Shaping a minibinder against an FeS cluster biogenesis protein

The surface this binder covers combines a hydrophobic patch with a spread of acidic side chains, drawn from strands, loops and a helical stretch. It belongs to an FeS cluster biogenesis domain-containing protein from leotiomyceta.

Target sequence: MTITPRASRRLSEITRKDNKPKTCLRISVESGGCHGFQYLMSLTSTDKVSREEDTLFEADDGTEAKVVLDEPSLELLKGSKVDYTMELIGSQFKIVDNPLATSSCGCGTSFDIKA

Starting binder, 94 residues: SSRLRLIRIQLAIQSRQILRRFIEREEAAGPGVEITEADIDAPLAALRDYFRELVAERGLSPEEVREVERVLRKLQRKMRRKIRLFRERRAARQ

Predicted structure:
Amino acid sequence: MTITPRASRRLSEITRKDNKPKTCLRISVESGGCHGFQYLMSLTSTDKVSREEDTLFEADDGTEAKVVLDEPSLELLKGSKVDYTMELIGSQFKIVDNPLATSSCGCGTSFDIKA
Amino acid sequence: SSRLRLIRIQLAIQSRQILRRFIEREEAAGPGVEITEADIDAPLAALRDYFRELVAERGLSPEEVREVERVLRKLQRKMRRKIRLFRERRAARQ
């Protein structure tokens, strides 16, 4: 998984503003919705990362931005990028360039995968 | 095969969702409510029910069913371990 400069900058801003150096972004794939799967994003702490079941990704751009995925989510998100966008209706982290995704809703929060 | 890989991933995600819902419910109920072995069997049965739905929906061959059932049993063992660990940790807090 790759962390874009926009996503890393936003995560670093959140970490600094909250004065919580252990902040990381958890990305999960959940079942449900009209397309079968959804991306879920939440802020968490590196203290809550399981050494056995989680994979931690660090940005390579000099920031301390960190993203964590569990094993099944990693299987569906390999080769994807996490980005941060500012849109008319709001700002959000989102997944882009998911190699397995074949369709999604217009908002980009749900997807189907290739058979 | 790629369809068996997908089914394995779907089982793993469903297992995580079932476990999370079980733990959340038990935390909301509080430490005074005992978690029995019958309580642990319920989420395991729920995962097997989901497995059966996938088999029927995808029309898996008997060989494919055997392969996916091995994965199911592995996930059920892992789920049981995690629920028992949660029970131990909660009891230790009392």
């Amino acid at each position: 998984m790759t962390i874009t400069p926009r996503a890393s900058r936003r995560l670093s801003e959140i970490t600094r503003k909250d004065n919580k150096p252990k902040t990381c972004l958890r990305i999960s794939v959940e079942s449900g919705g009209c397309h079968g799967f959804q991306y879920l994003m939440s802020l968490t702490s590196t203290d809550k990362v399981s050494r056995e079941e989680d994979t931690l990704f660090e940005a390579d751009d000099g920031t301390e931005a960190k993203v964590v995925l569990d094993e099944p989510s990693l299987e569906l998100l390999k080769g994807s990028k996490v980005d941060y966008t500012m849109e008319l209706i709001g700002s959000q982290f989102k997944i882009v360039d998911n190699p397995l995704a074949t369709s999604s809703c217009g908002c980009g929060t749900s997807f189907d995968i290739k058979a | 095969s790629s369809r068996l890989r997908l089914i394995r991933i779907q089982l793993a995600i469903q297992s995580r969702q079932i476990l999370r819902r079980f733990i959340e419910r038990e935390e909301a109920a509080g430490p005074g409510v005992e978690i029995t072995e019958a309580d642990i069997d319920a989420p395991l049965a729920a995962l097997r029910d989901y497995f059966r739905e996938l088999v029927a929906e995808r029309g898996l061959s008997p060989e494919e069913v055997r392969e996916v059932e091995r994965v199911l049993r592995k996930l059920q063992r892992k789920m049981r371990r995690k629920i028992r660990l949660f029970r131990e940790r909660r009891a230790a807090r009392q």

All structures and binding outcomes here are computed; none comes from a measurement.

The binder's first helix lays Leu6, Ile9, Ala12 and Ile13 against target Ile113, Leu76, Pro72 and Phe37, respectively, while its arginines reach nearby carboxylates. The third helix adds a salt bridge. Each step makes substitutions in the incumbent, the best design so far.

The first step is p.Ile9Trp + p.Ile13Thr, and predicted affinity decreases. Binder Ile9 originally rests against target Glu75 and Leu76, and Ile13 against Glu30 and Phe37. The variant cannot be placed reliably, so crowding by tryptophan and lost hydrophobic surface with threonine are only possibilities.

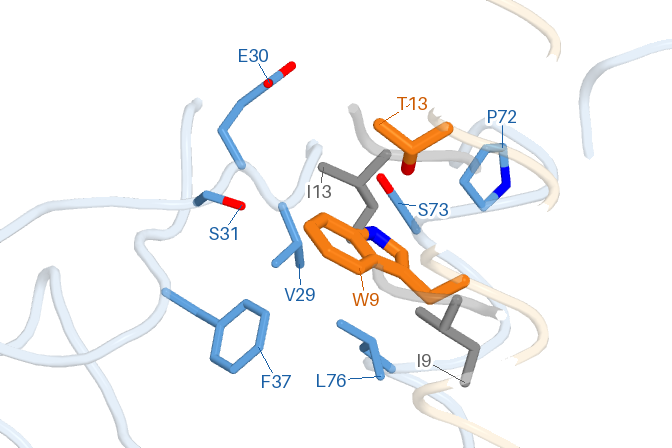
p.Ile9Trp + p.Ile13Thr, with old side chains gray, new ones orange and target residues, including Phe37 and Leu76, blue. Here and below, any dashes link polar atoms that lie close in one sampled model; the text counts only contacts that most of the models share.

With p.Arg20Gln + p.Lys82Met, predicted affinity decreases. Both substitutions remove positive charges, which paired with target Glu30 and Glu53, respectively. That plausibly hurts on an acidic surface, although no dependable pose shows the new contacts.

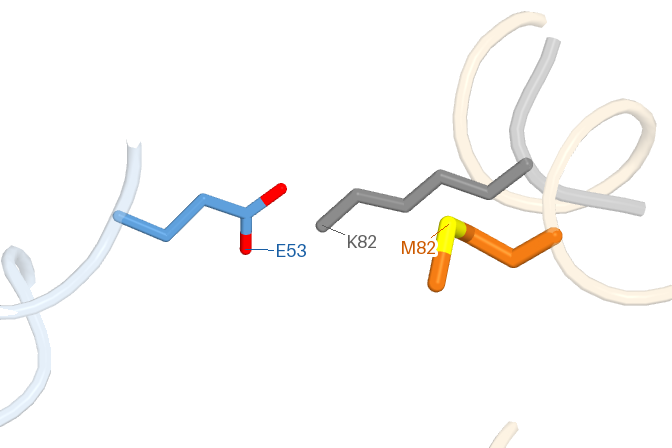
p.Lys82Met beside target Glu53.

Next, p.Gln17Ser + p.Lys78Arg leaves predicted affinity about the same. Serine loses the glutamine's hydrogen bonds to target Glu30 and Ser31, while arginine turns glancing contacts with target Glu53 and Glu71 into salt bridges. The effects may cancel, and the starting design remains the incumbent.

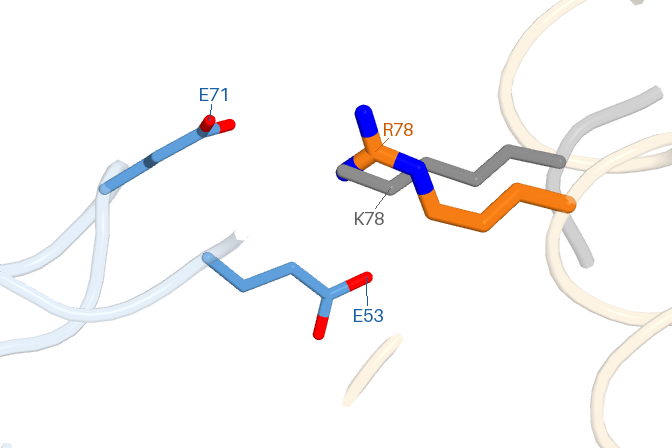
p.Lys78Arg with target Glu53 and Glu71.

After p.Arg5Phe + p.Gln17Gly, predicted affinity increases. Binder Arg5 paired with target Glu75 but sat near the target's positive Lys78. Phenylalanine instead lies against target Glu75, Leu76 and Leu100, while glycine makes no lasting contact. Added packing and relieved repulsion may outweigh the lost hydrogen bonds. Both substitutions enter the incumbent.

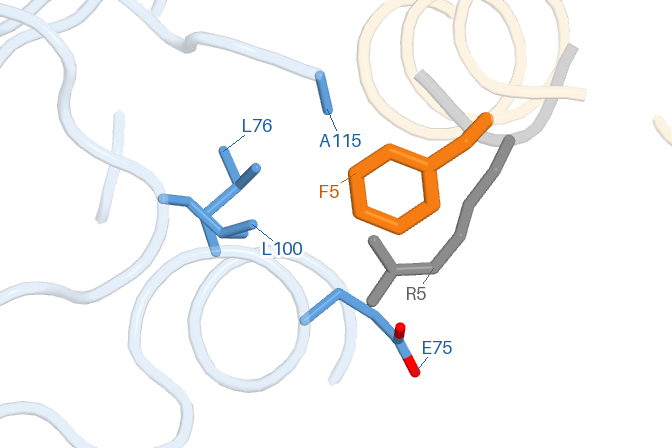
p.Arg5Phe among target Glu75, Leu76 and Leu100.

The pair p.Phe5Trp + p.Ile13Arg decreases predicted affinity sharply, leaving no trustworthy pose. Tryptophan may be too large for the phenylalanine's site, and arginine brings charge where binder Ile13 fitted against target Val29, Glu30 and Phe37. Either could be responsible.

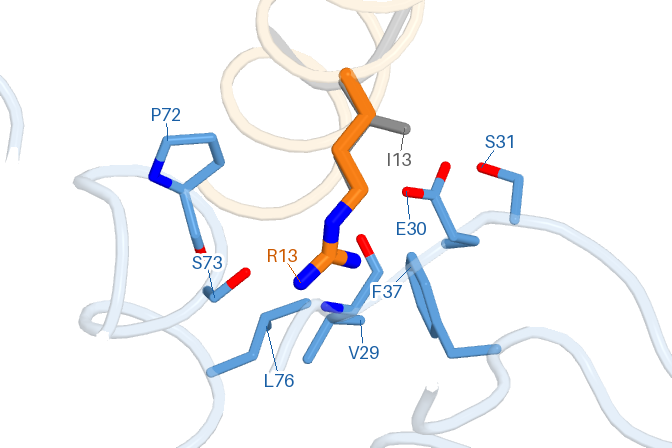
p.Ile13Arg laid onto the earlier design's pose, near target Val29, Glu30 and Phe37.

With p.Ile9Leu + p.Gln10Val, the decrease in predicted affinity is again large, and the binder's placement is uncertain. Leucine may fit target Glu75 and Leu76 less well than isoleucine. Binder Gln10 only grazed target Phe37, but its replacement is beta-branched and could weaken the helix.

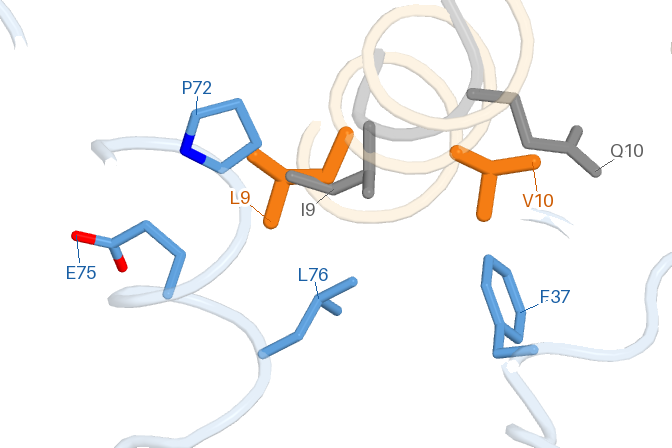
p.Ile9Leu + p.Gln10Val with target Phe37, Pro72, Glu75 and Leu76.

The next step, p.Arg8Tyr + p.Gln10Asp, decreases predicted affinity. Tyrosine offers no stable contact in place of the salt bridge from binder Arg8 to target Glu75. Aspartate merely brushes target Ser31, bringing a probably unwelcome negative charge. Binder Phe5 also loses target Leu100.

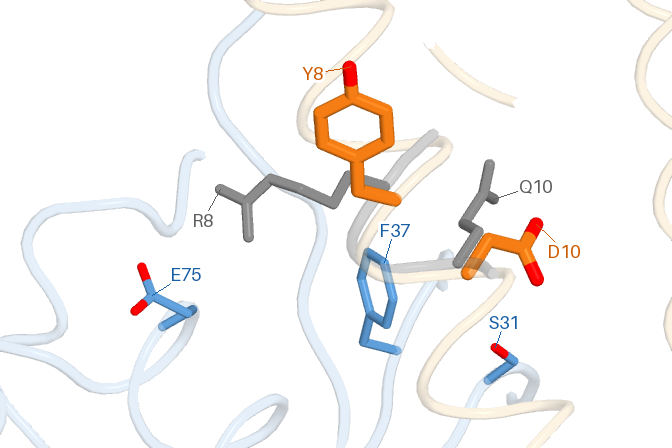
p.Arg8Tyr + p.Gln10Asp near target Ser31, Phe37 and Glu75.

For p.Phe5Arg + p.Arg8Lys, predicted affinity decreases. Binder Arg5 regains target Glu75, along with the nearby like charge of target Lys78, and the new lysine finds no steady partner. Binder Leu6 also loses target Phe37, and binder Lys78 loses target Glu71. The restored salt bridge seems inadequate compensation.

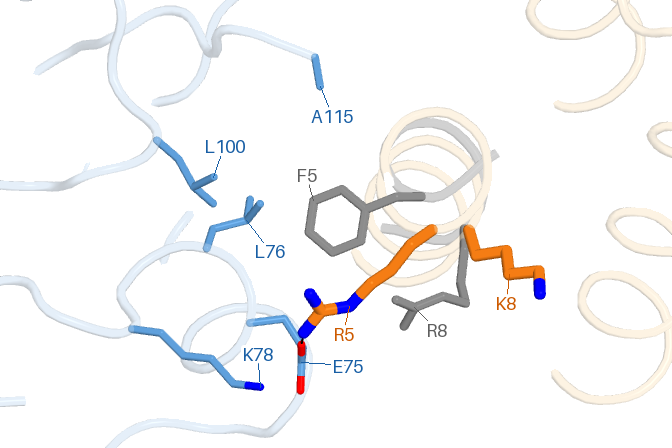
p.Phe5Arg + p.Arg8Lys with target Glu75, Leu76, Lys78 and Leu100.

Making p.Gln10Met + p.Arg20His leaves predicted affinity essentially unchanged, and the incumbent stands. Methionine skims target Phe37 just as glutamine did. Histidine gives up the salt bridge to target Glu30, suggesting that binder Arg20 is dispensable here.

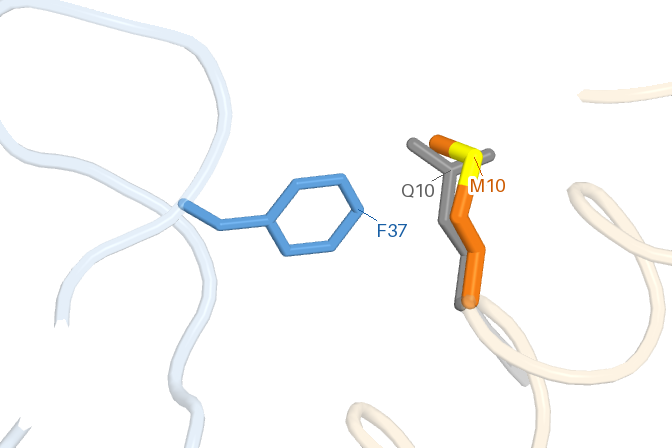
p.Gln10Met beside target Phe37.

With p.Phe5His + p.Arg8Leu, predicted affinity decreases steeply. The more polar histidine ring loses target Leu76 and Leu100 and scarcely reaches Glu75, while leucine cannot replace the arginine's salt bridge. Binder Lys78 also parts from target Glu71. Losing packing and charge pairing together may explain the size of the drop.

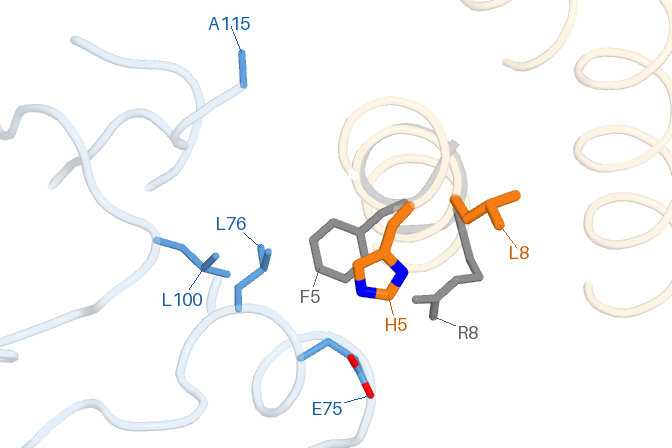
p.Phe5His + p.Arg8Leu among target Glu75, Leu76 and Leu100.

Then comes p.Gly17Asn + p.Lys82Arg, and predicted affinity increases. Asparagine hydrogen-bonds to target Glu30, where glycine offered nothing steady. Arginine keeps the lysine's salt bridge to target Glu53 and extends its packing to Glu52. Elsewhere, binder Phe5 gains target Ile113 and binder Arg89 pairs with target Glu52, though binder Ile13 loses target Val29. Either substitution could be helping, and both are carried forward.

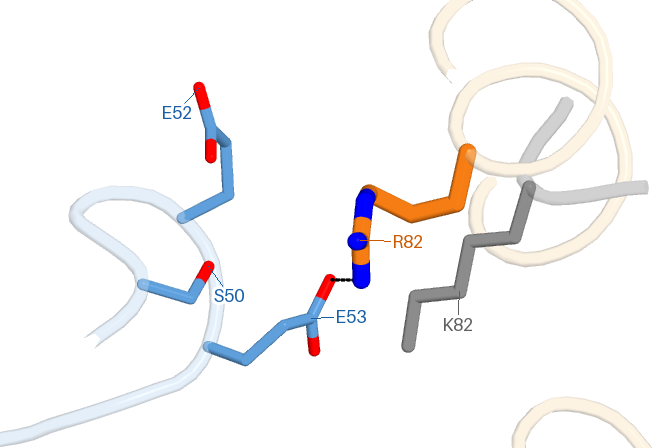
p.Lys82Arg with target Ser50, Glu52 and Glu53.

In the third helix, p.Lys78Glu + p.Leu85Phe decreases predicted affinity. Reversing the charge removes salt bridges to target Glu53 and Glu71 and probably adds repulsion. Phenylalanine loses the leucine's faint contact with target Glu52, and the contacts just gained by binder Phe5 and Arg89 disappear.

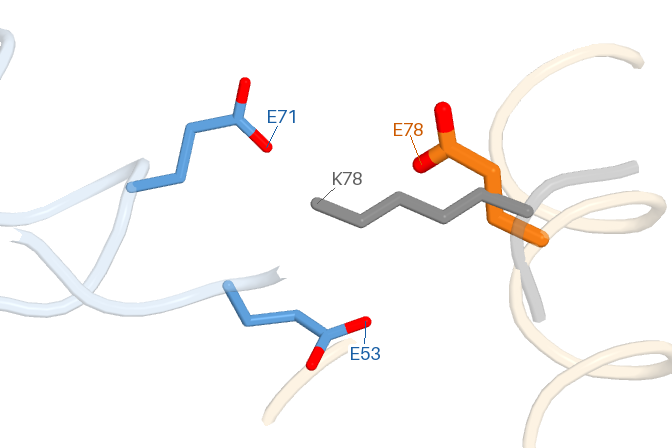
p.Lys78Glu near target Glu53 and Glu71.

Following p.Ala12Met + p.Leu19Gln, predicted affinity increases. Alanine reached only target Pro72, whereas the longer, flexible methionine also lies along Glu71 and Glu75. Glutamine hydrogen-bonds to target Glu53 from a previously unengaged position. Together these gains appear to outweigh a lost hydrogen bond between binder Arg16 and target Ser73, and the variant becomes the incumbent.

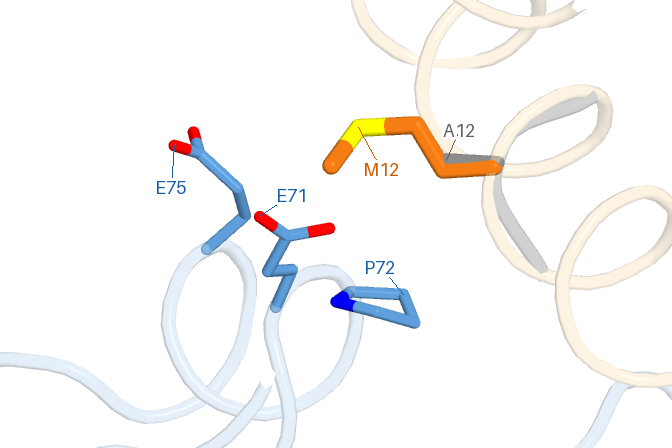
p.Ala12Met with target Glu71, Pro72 and Glu75.

The pair p.Phe5Tyr + p.Arg8Lys brings a decrease in predicted affinity. Tyrosine trades hydrophobic contact with target Leu76, Leu100 and Ile113 for hydrogen bonds to Glu75, plausibly a poor exchange. Lysine again fails to keep the arginine's salt bridge, and binder Ile9 loses contact with target Phe37.

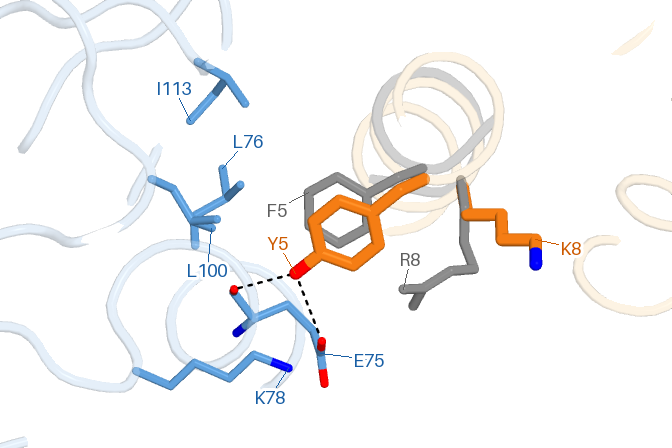
p.Phe5Tyr + p.Arg8Lys among target Glu75, Leu76, Leu100 and Ile113.

With p.Ser2Leu + p.Asp39Glu, predicted affinity holds about level, and neither substitution is kept. Leucine meets target Ala115 as serine did, and binder position 39, in the second helix, has no regular target contact with either side chain.

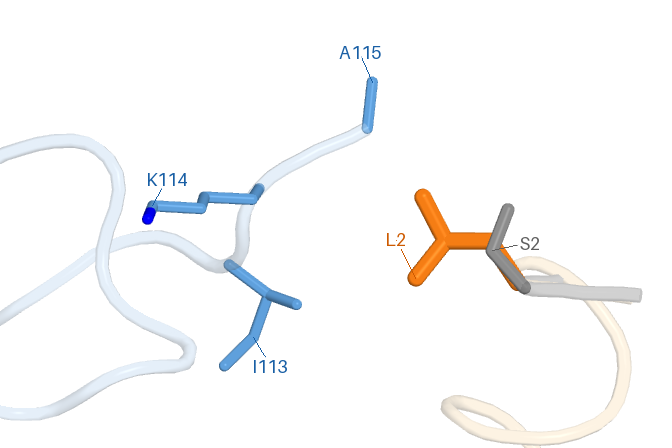
p.Ser2Leu near target Ile113, Lys114 and Ala115.

After p.Gln10Phe + p.Arg16Leu, predicted affinity decreases greatly. Binder Arg16 bridged target Glu30 and Asp70 and hydrogen-bonded to the backbone of target Val29, none of which leucine can do. That is a likely cause, but no reliable pose emerges, and a bulky ring where binder Gln10 grazed target Ser31 may contribute.

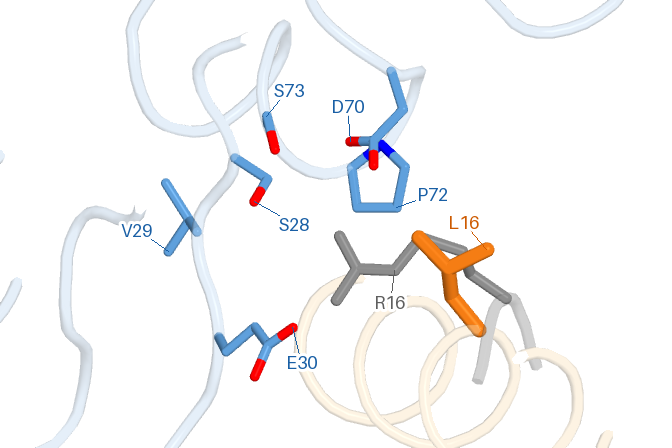
p.Arg16Leu with target Val29, Glu30, Asp70 and Pro72.

The step p.Phe5Leu + p.Arg89Ala decreases predicted affinity. Where phenylalanine covered target Leu76, Leu100 and Ile113, the smaller leucine only just reaches Leu100. Alanine also removes the salt bridge to target Glu52, so either loss may matter.

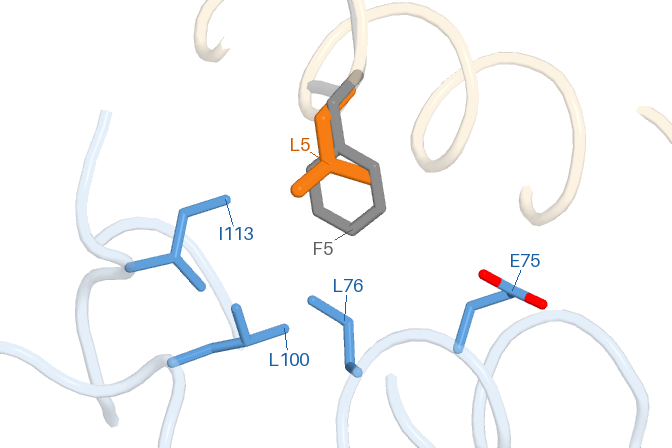
p.Phe5Leu among target Glu75, Leu76, Leu100 and Ile113.

The best design overall carries p.Arg5Phe + p.Ala12Met + p.Gln17Asn + p.Leu19Gln + p.Lys82Arg. Its predicted affinity is far higher than the starting binder's, and its interface is modelled with confidence.

Final binder: SSRLFLIRIQLMIQSRNIQRRFIEREEAAGPGVEITEADIDAPLAALRDYFRELVAERGLSPEEVREVERVLRKLQRKMRRRIRLFRERRAARQ

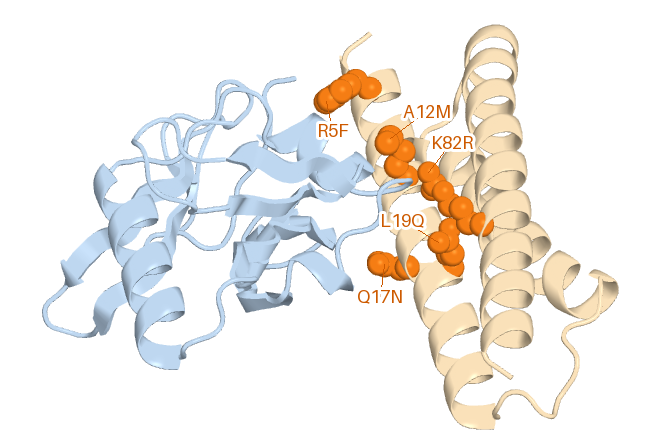
The final complex, with the target pale blue, the binder pale orange and side chains that differ from the start as orange spheres.

Against this target, the predictions favor a hydrophobic stripe along the binder's first helix: Phe5 against target Leu76, Leu100 and Ile113; Leu6, Ile9 and Ile13 around target Phe37; and Met12 over target Pro72. Because substitutions came in pairs, individual preferences remain inferences.

Around that stripe, they favor positive charges and hydrogen-bond donors. Binder Arg16 engages target Glu30 and Asp70, binder Arg8 pairs with target Glu75, and the amides of binder Asn17 and Gln19 reach target Glu30 and Glu53. From the third helix, Lys78, Arg82 and Arg89 meet the target's Glu71, Glu53 and Glu52. Binder positions 2, 20 and 39 appear more tolerant.

The changes to avoid in the binder, on these predictions, are swapping Phe5 for something larger, smaller or more polar, disturbing the isoleucines at 9 and 13, giving up arginine at 8 or 16, and pointing negative charge at this already acidic surface.